The target is large ribosomal subunit protein uL23 from Geobacter metallireducens.

Target sequence: MNIYDILKKPLVTEKTTLEKDAKNVISFEVDRSANKIEIKNAVEKLFKVEVSEVNTVNVAGKLKRVGRHYGKRSNWKKAYVTLKEGNNVDFFEI

Starting antibody Fv, with heavy (HC) and light (LC) chains each numbered sequentially: VH: QITLKESGPTLVKPTQTLTLTCTFSGFSLDKWIVGLSWIRQPPGKALEWLALINYKGRSRNNPSLKSRLTVTKDTSKNQVVLTMTNMDPVDTATYYCARLDQAMGFDYWGQGTLVTVSS VL: DIQMTQSPSSLSTSVGDRVTITCRASQGIRKFLAWYQQKPGKAPKLLIYEADTLQSGVASRFSGSGSGTDFTFTISSLQPEDVATYFCQQDYRSPYTFGQGTKLEIK

All structures and binding outcomes here come from computation, and none has been measured.

The first design carries LC D52S, in CDR-L2, where the aspartate makes no lasting contact with the target. The calculation is indifferent, and the starting Fv remains the parent sequence. Serine finds no partner either, which probably explains why losing the charge matters so little.

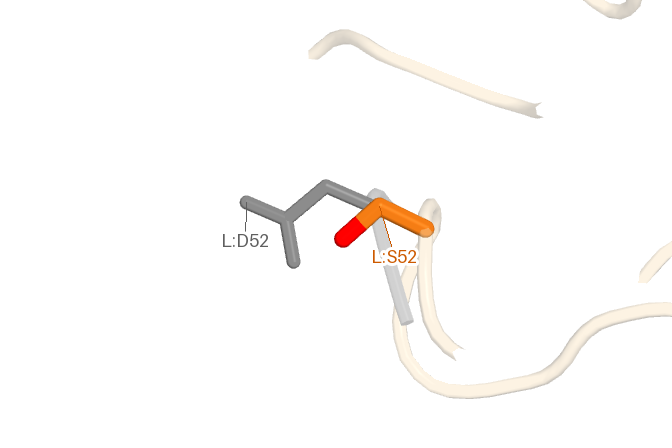
LC D52S, with the old side chain gray and the new one orange; target residues, blue in other close-ups, are too distant to be drawn. Each close-up shows one of several predicted models, with close polar atoms joined by dashes; only those that persist from model to model count as bonds in the text.

LC R30F/D91R alters two partners of target K48: LC R30 hydrogen-bonds to its backbone, and LC D91 offers a salt bridge and a backbone hydrogen bond. The pair is strongly disfavored by the calculation. No reliable binding pose emerges. Arginine might repel the lysine, but either mutation could be responsible.

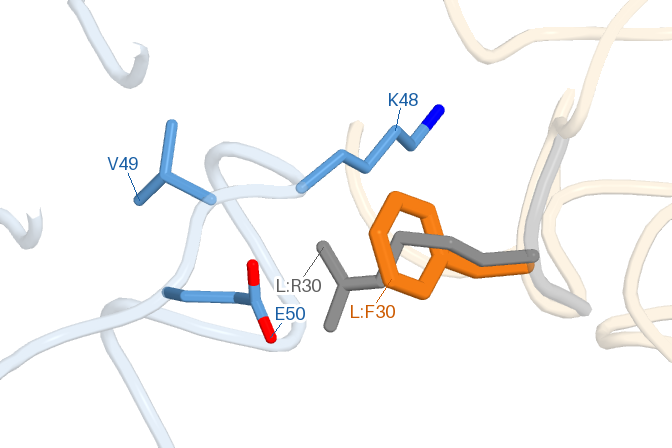
LC R30F laid onto the parent's pose, beside target K48, V49 and E50.

In HC R58L/M104W, the original arginine lies against target F92, while the methionine only grazes target Y4. This design is neither favored nor disfavored, and is not kept. Leucine still meets target F92, suggesting that the contact needs no charge, and tryptophan finds no stable partner.

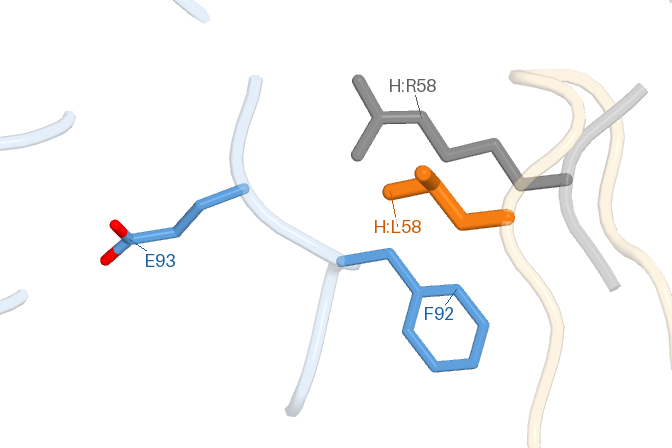
HC R58L with target F92 and E93.

HC W32P/Q102M replaces a CDR-H1 tryptophan that covers target L7, P10, L46 and F47, and a CDR-H3 glutamine that skims target K45, L46, K48 and E93. The calculation rates it level with the parent sequence, which stays. Proline makes only glancing contacts, and CDR-H2 loses hydrogen bonds to target F92 and I94. Gains elsewhere may compensate: methionine rests on target L46 and bonds through its backbone to target K48, while HC K31 pairs with target D5.

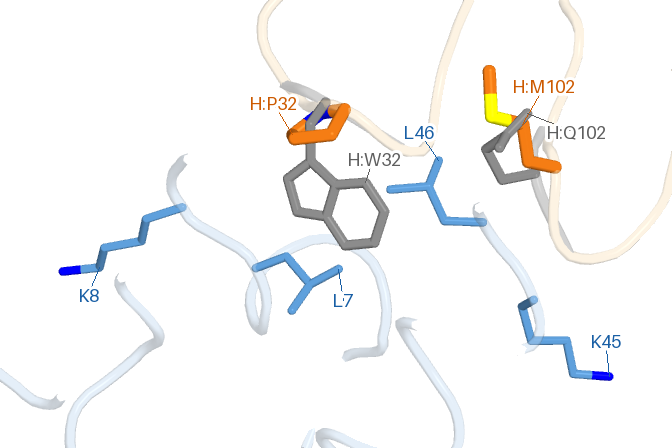
HC W32P/Q102M near target L7, K8, K45 and L46, with the old binder laid onto the new pose.

The same HC W32P next accompanies LC Y92L, which removes a ring lying against target K48. Again the calculation shows no preference, and neither mutation is retained. Proline has no settled contact and leucine merely brushes the lysine. New links from HC K31 to target D5 and from HC Q102 to target L46 and K48 may offset the losses.

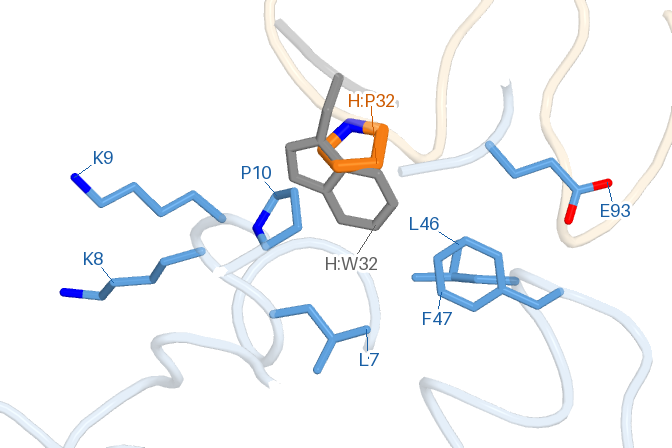
HC W32P with target residues including L7, P10, L46 and F47.

LC R93E reverses the charge of a CDR-L3 residue that hydrogen-bonds to the backbone of target K48. The calculation disfavors it heavily and cannot place the binder with confidence. Glutamate's side chain cannot donate a hydrogen bond to a backbone carbonyl, a plausible cause alongside the charge reversal itself.

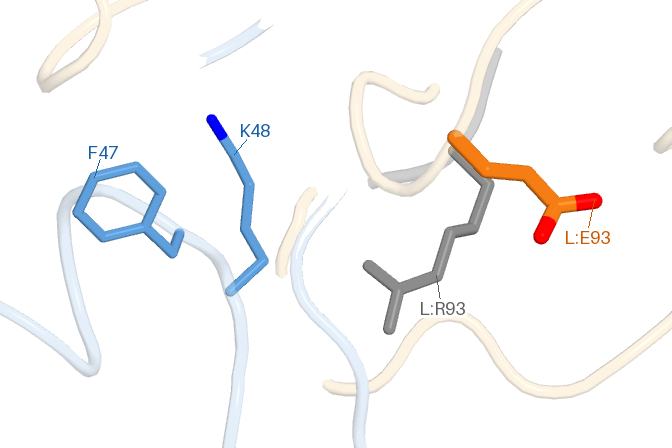
LC R93E beside target F47 and K48.

HC W32I/A103F changes the tryptophan over target L7, P10, L46 and F47, together with an alanine that touches only target Y4. This design is favored by the calculation and becomes the parent sequence. Isoleucine keeps target L46 and F47, while phenylalanine spans the helical target residues I3, Y4, K45 and L46. HC Q102 also engages target L46 and K48, although LC D91 loses its bonds to that lysine. Broader nonpolar burial probably helps, but the two mutations share the credit.

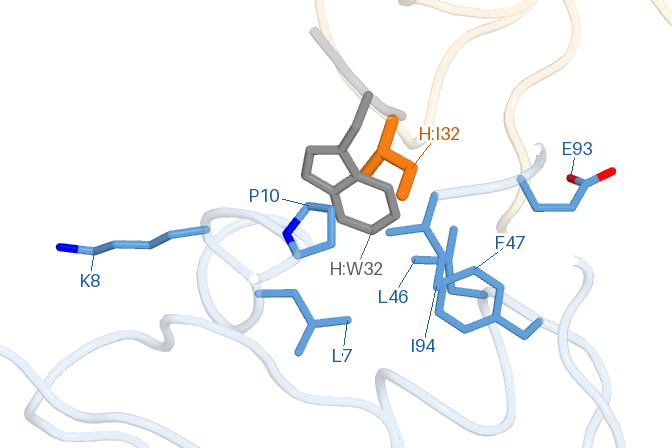
HC W32I with target residues including P10, L46, F47 and I94.

HC F103P then removes the ring that spans target I3, Y4, K45 and L46. It is disfavored by a wide margin. Proline reaches only target Y4 and K45, while HC I32 loses target F47 and HC K56 loses target I94. Proline likely underfills the site and may also distort the loop.

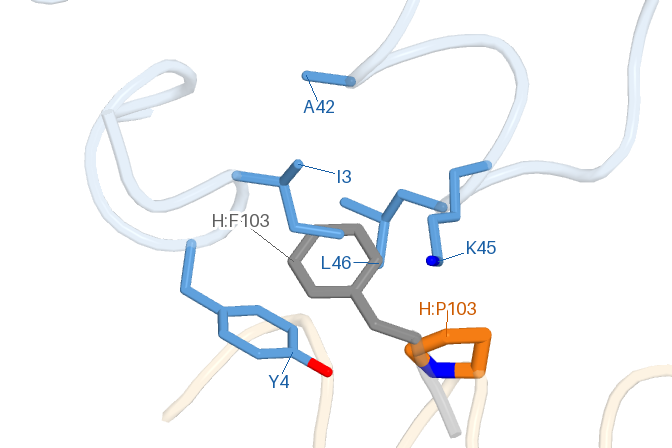
HC F103P among target I3, Y4, A42, K45 and L46.

LC Y92W enlarges the aromatic residue resting on target K48. The calculation strongly disfavors the mutation. Tryptophan still lies against the lysine, and the only loss is the hydrogen bond from HC K56 to target I94. The contacts do not explain so large an effect.

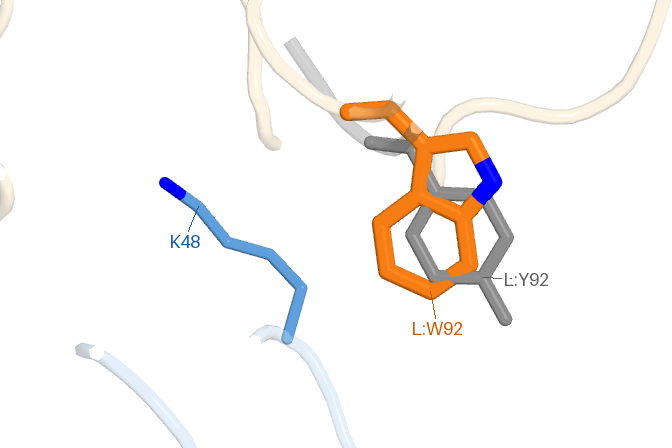
LC Y92W next to target K48.

HC D101Y with LC R93E replaces an aspartate that touches and hydrogen-bonds to target Y4, plus the arginine bonded to the target K48 backbone. The combination is sharply disfavored, and no dependable pose is found. LC R93E did as much alone in the earlier parent, so little can be concluded about the tyrosine.

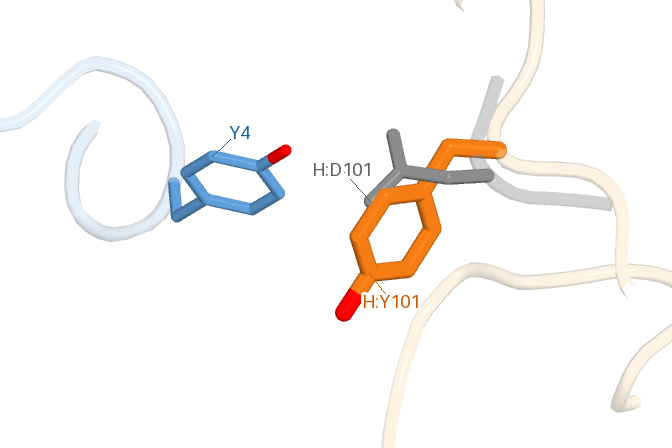
HC D101Y laid onto the parent's pose, near target Y4.

HC Q102R changes the glutamine that now sits on target L46 and bonds through its backbone to target K48. The calculation favors it, so it joins HC W32I/A103F in the parent sequence. Arginine preserves both contacts and adds a salt bridge to target E93. The gain likely comes from a side chain long enough to cover the leucine while bringing a positive tip to the glutamate.

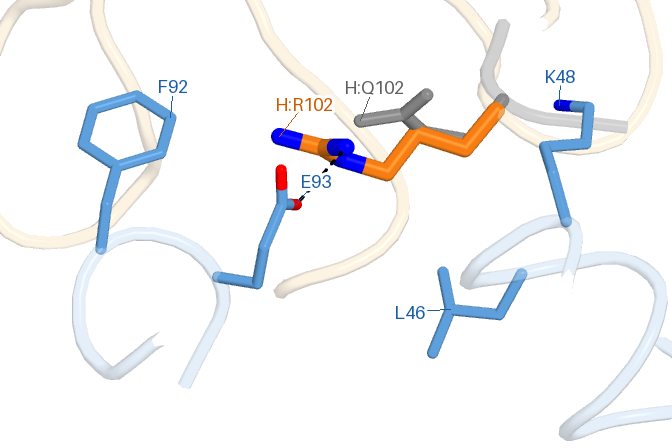
HC Q102R with target L46, K48, F92 and E93.

HC S59F with LC E50W replaces a serine at the fringe of target F92 and a glutamate salt-bridged to target K45. This design is disfavored by the calculation. Phenylalanine remains peripheral, and tryptophan leans on target K45 without balancing its charge. The lost ion pair is the likelier cause, though neither mutation is tested alone.

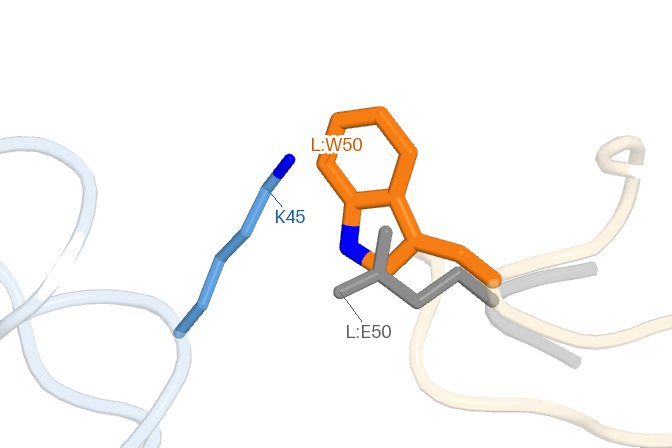
LC E50W beside target K45.

HC I32V trims one carbon from a side chain contacting target P10, L46, F47 and I94. The calculation disfavors it strongly. Valine meets target Y4 instead, HC I33 loses its packing there, HC D101 loses its hydrogen bond to that tyrosine, and HC R60 loses its salt bridge to target E93. The binder appears to shift. Size alone cannot explain this, since proline was tolerated here in earlier double mutants, so the effect probably depends on the surrounding sequence.

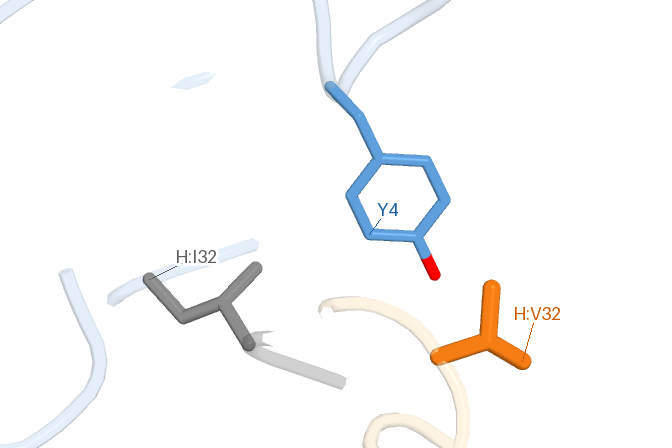
HC I32V near target Y4, with the old binder laid onto the new pose.

HC R102M exchanges the arginine that engages target L46, K48 and E93 for an uncharged chain. The result is disfavored relative to the parent sequence. Methionine keeps the packing and the backbone hydrogen bond but cannot form the salt bridge, and HC L52 and N54 no longer press on target F92. This supports charge as the source of arginine's advantage.

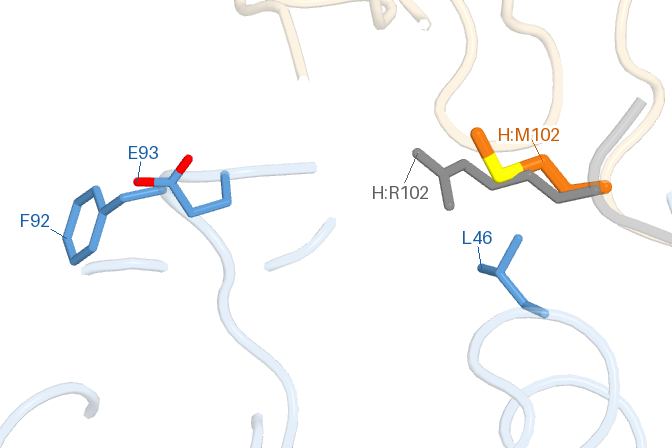
HC R102M with target L46, F92 and E93.

HC F103I with LC R93F alters the ring across target I3, Y4, K45 and L46 and the hydrogen-bond donor to target K48. The calculation disfavors this pairing. Isoleucine retains that patch except for target L46, and LC F93 makes no persistent contact. Either loss could matter, and a new contact between LC R30 and target E50 apparently does not compensate.

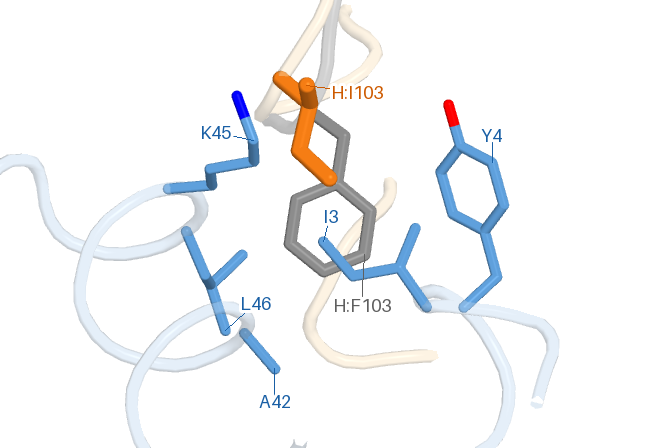
HC F103I among target I3, Y4, A42, K45 and L46.

LC F32E/E50W changes the partners of two target lysines, the ring against K48 and the carboxylate paired with K45. It is heavily disfavored by the calculation. The pose is too uncertain for contacts to be read, though disturbing both lysine sites may leave the light chain poorly anchored.

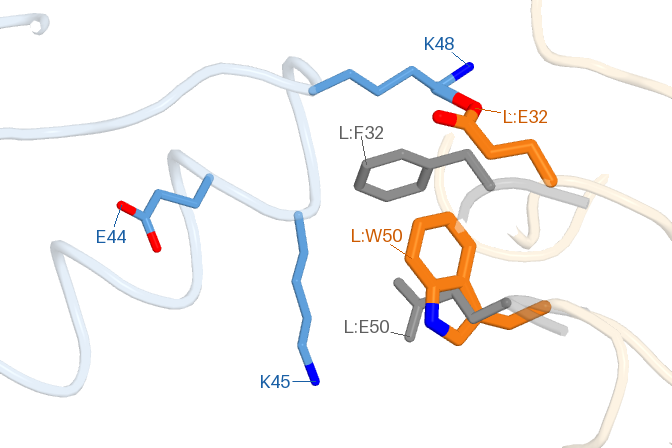
LC F32E/E50W with target E44, K45 and K48.

HC R58M revisits the CDR-H2 arginine lying against target F92. The calculation sees little difference, and the parent sequence stands. Methionine maintains the contact, as leucine did, so a nonpolar stretch of side chain seems sufficient. Extra hydrogen bonds from HC K56 and R102 to the target backbone bring no evident benefit.

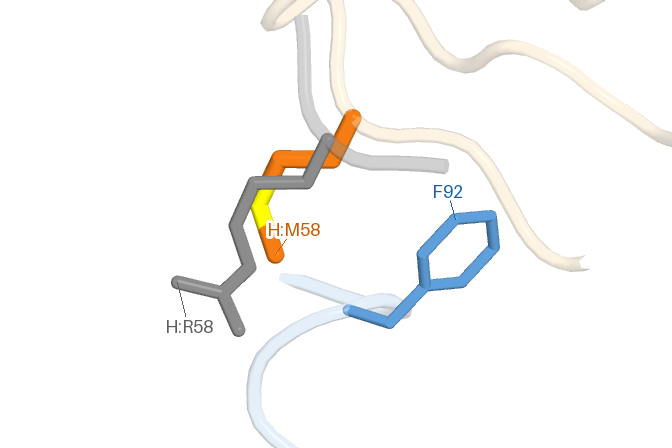
HC R58M beside target F92.

LC F32E, on its own, puts an acid in place of the ring against target K48. The calculation disfavors it by a large margin. Glutamate touches the lysine and forms a salt bridge, and LC R30 gains hydrogen bonds to target K48 and N87, but LC R93 loses its bond to the target K48 backbone. The ion pair may not repay that loss and the cost of stripping water from a carboxylate.

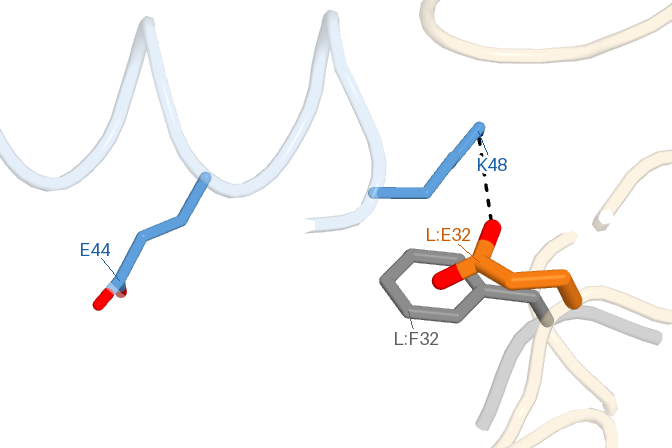
LC F32E with target E44 and K48.

The best design overall is HC W32I/Q102R/A103F, strongly favored by the calculation over the start, with an interface predicted at moderate confidence.

Final sequence: VH: QITLKESGPTLVKPTQTLTLTCTFSGFSLDKIIVGLSWIRQPPGKALEWLALINYKGRSRNNPSLKSRLTVTKDTSKNQVVLTMTNMDPVDTATYYCARLDRFMGFDYWGQGTLVTVSS VL: DIQMTQSPSSLSTSVGDRVTITCRASQGIRKFLAWYQQKPGKAPKLLIYEADTLQSGVASRFSGSGSGTDFTFTISSLQPEDVATYFCQQDYRSPYTFGQGTKLEIK

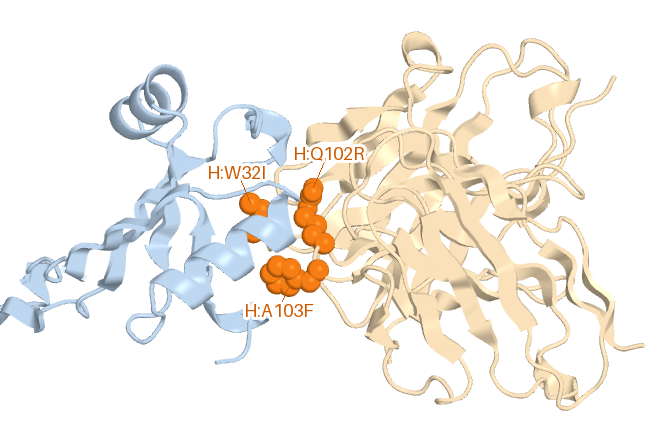
The final complex, with the target pale blue, the binder pale orange and side chains that differ from the start as orange spheres.

The predictions favor a binder that covers the target's nonpolar patch and meets the charges around it. In the heavy chain, that means phenylalanine at 103 across target I3, Y4, K45 and L46, accompanied by isoleucine at 32 against target P10, L46, F47 and I94, and arginine at 102 reaching target E93. HC I33 and D101 hold target Y4, while CDR-H2 grips the target's C-terminal residues, with HC 58 accepting arginine or a nonpolar replacement.

In the light chain, the predictions favor keeping F32 and Y92 against target K48, LC R93 bonded to that lysine's backbone, and probably LC E50 opposite target K45. They argue against glutamate at LC 32 or 93, tryptophan at LC 92, proline at HC 103, an uncharged residue at HC 102 and, in this background, valine at HC 32. A new salt bridge is favored where it adds to existing contacts, and disfavored where it displaces the aromatic ring on target K48.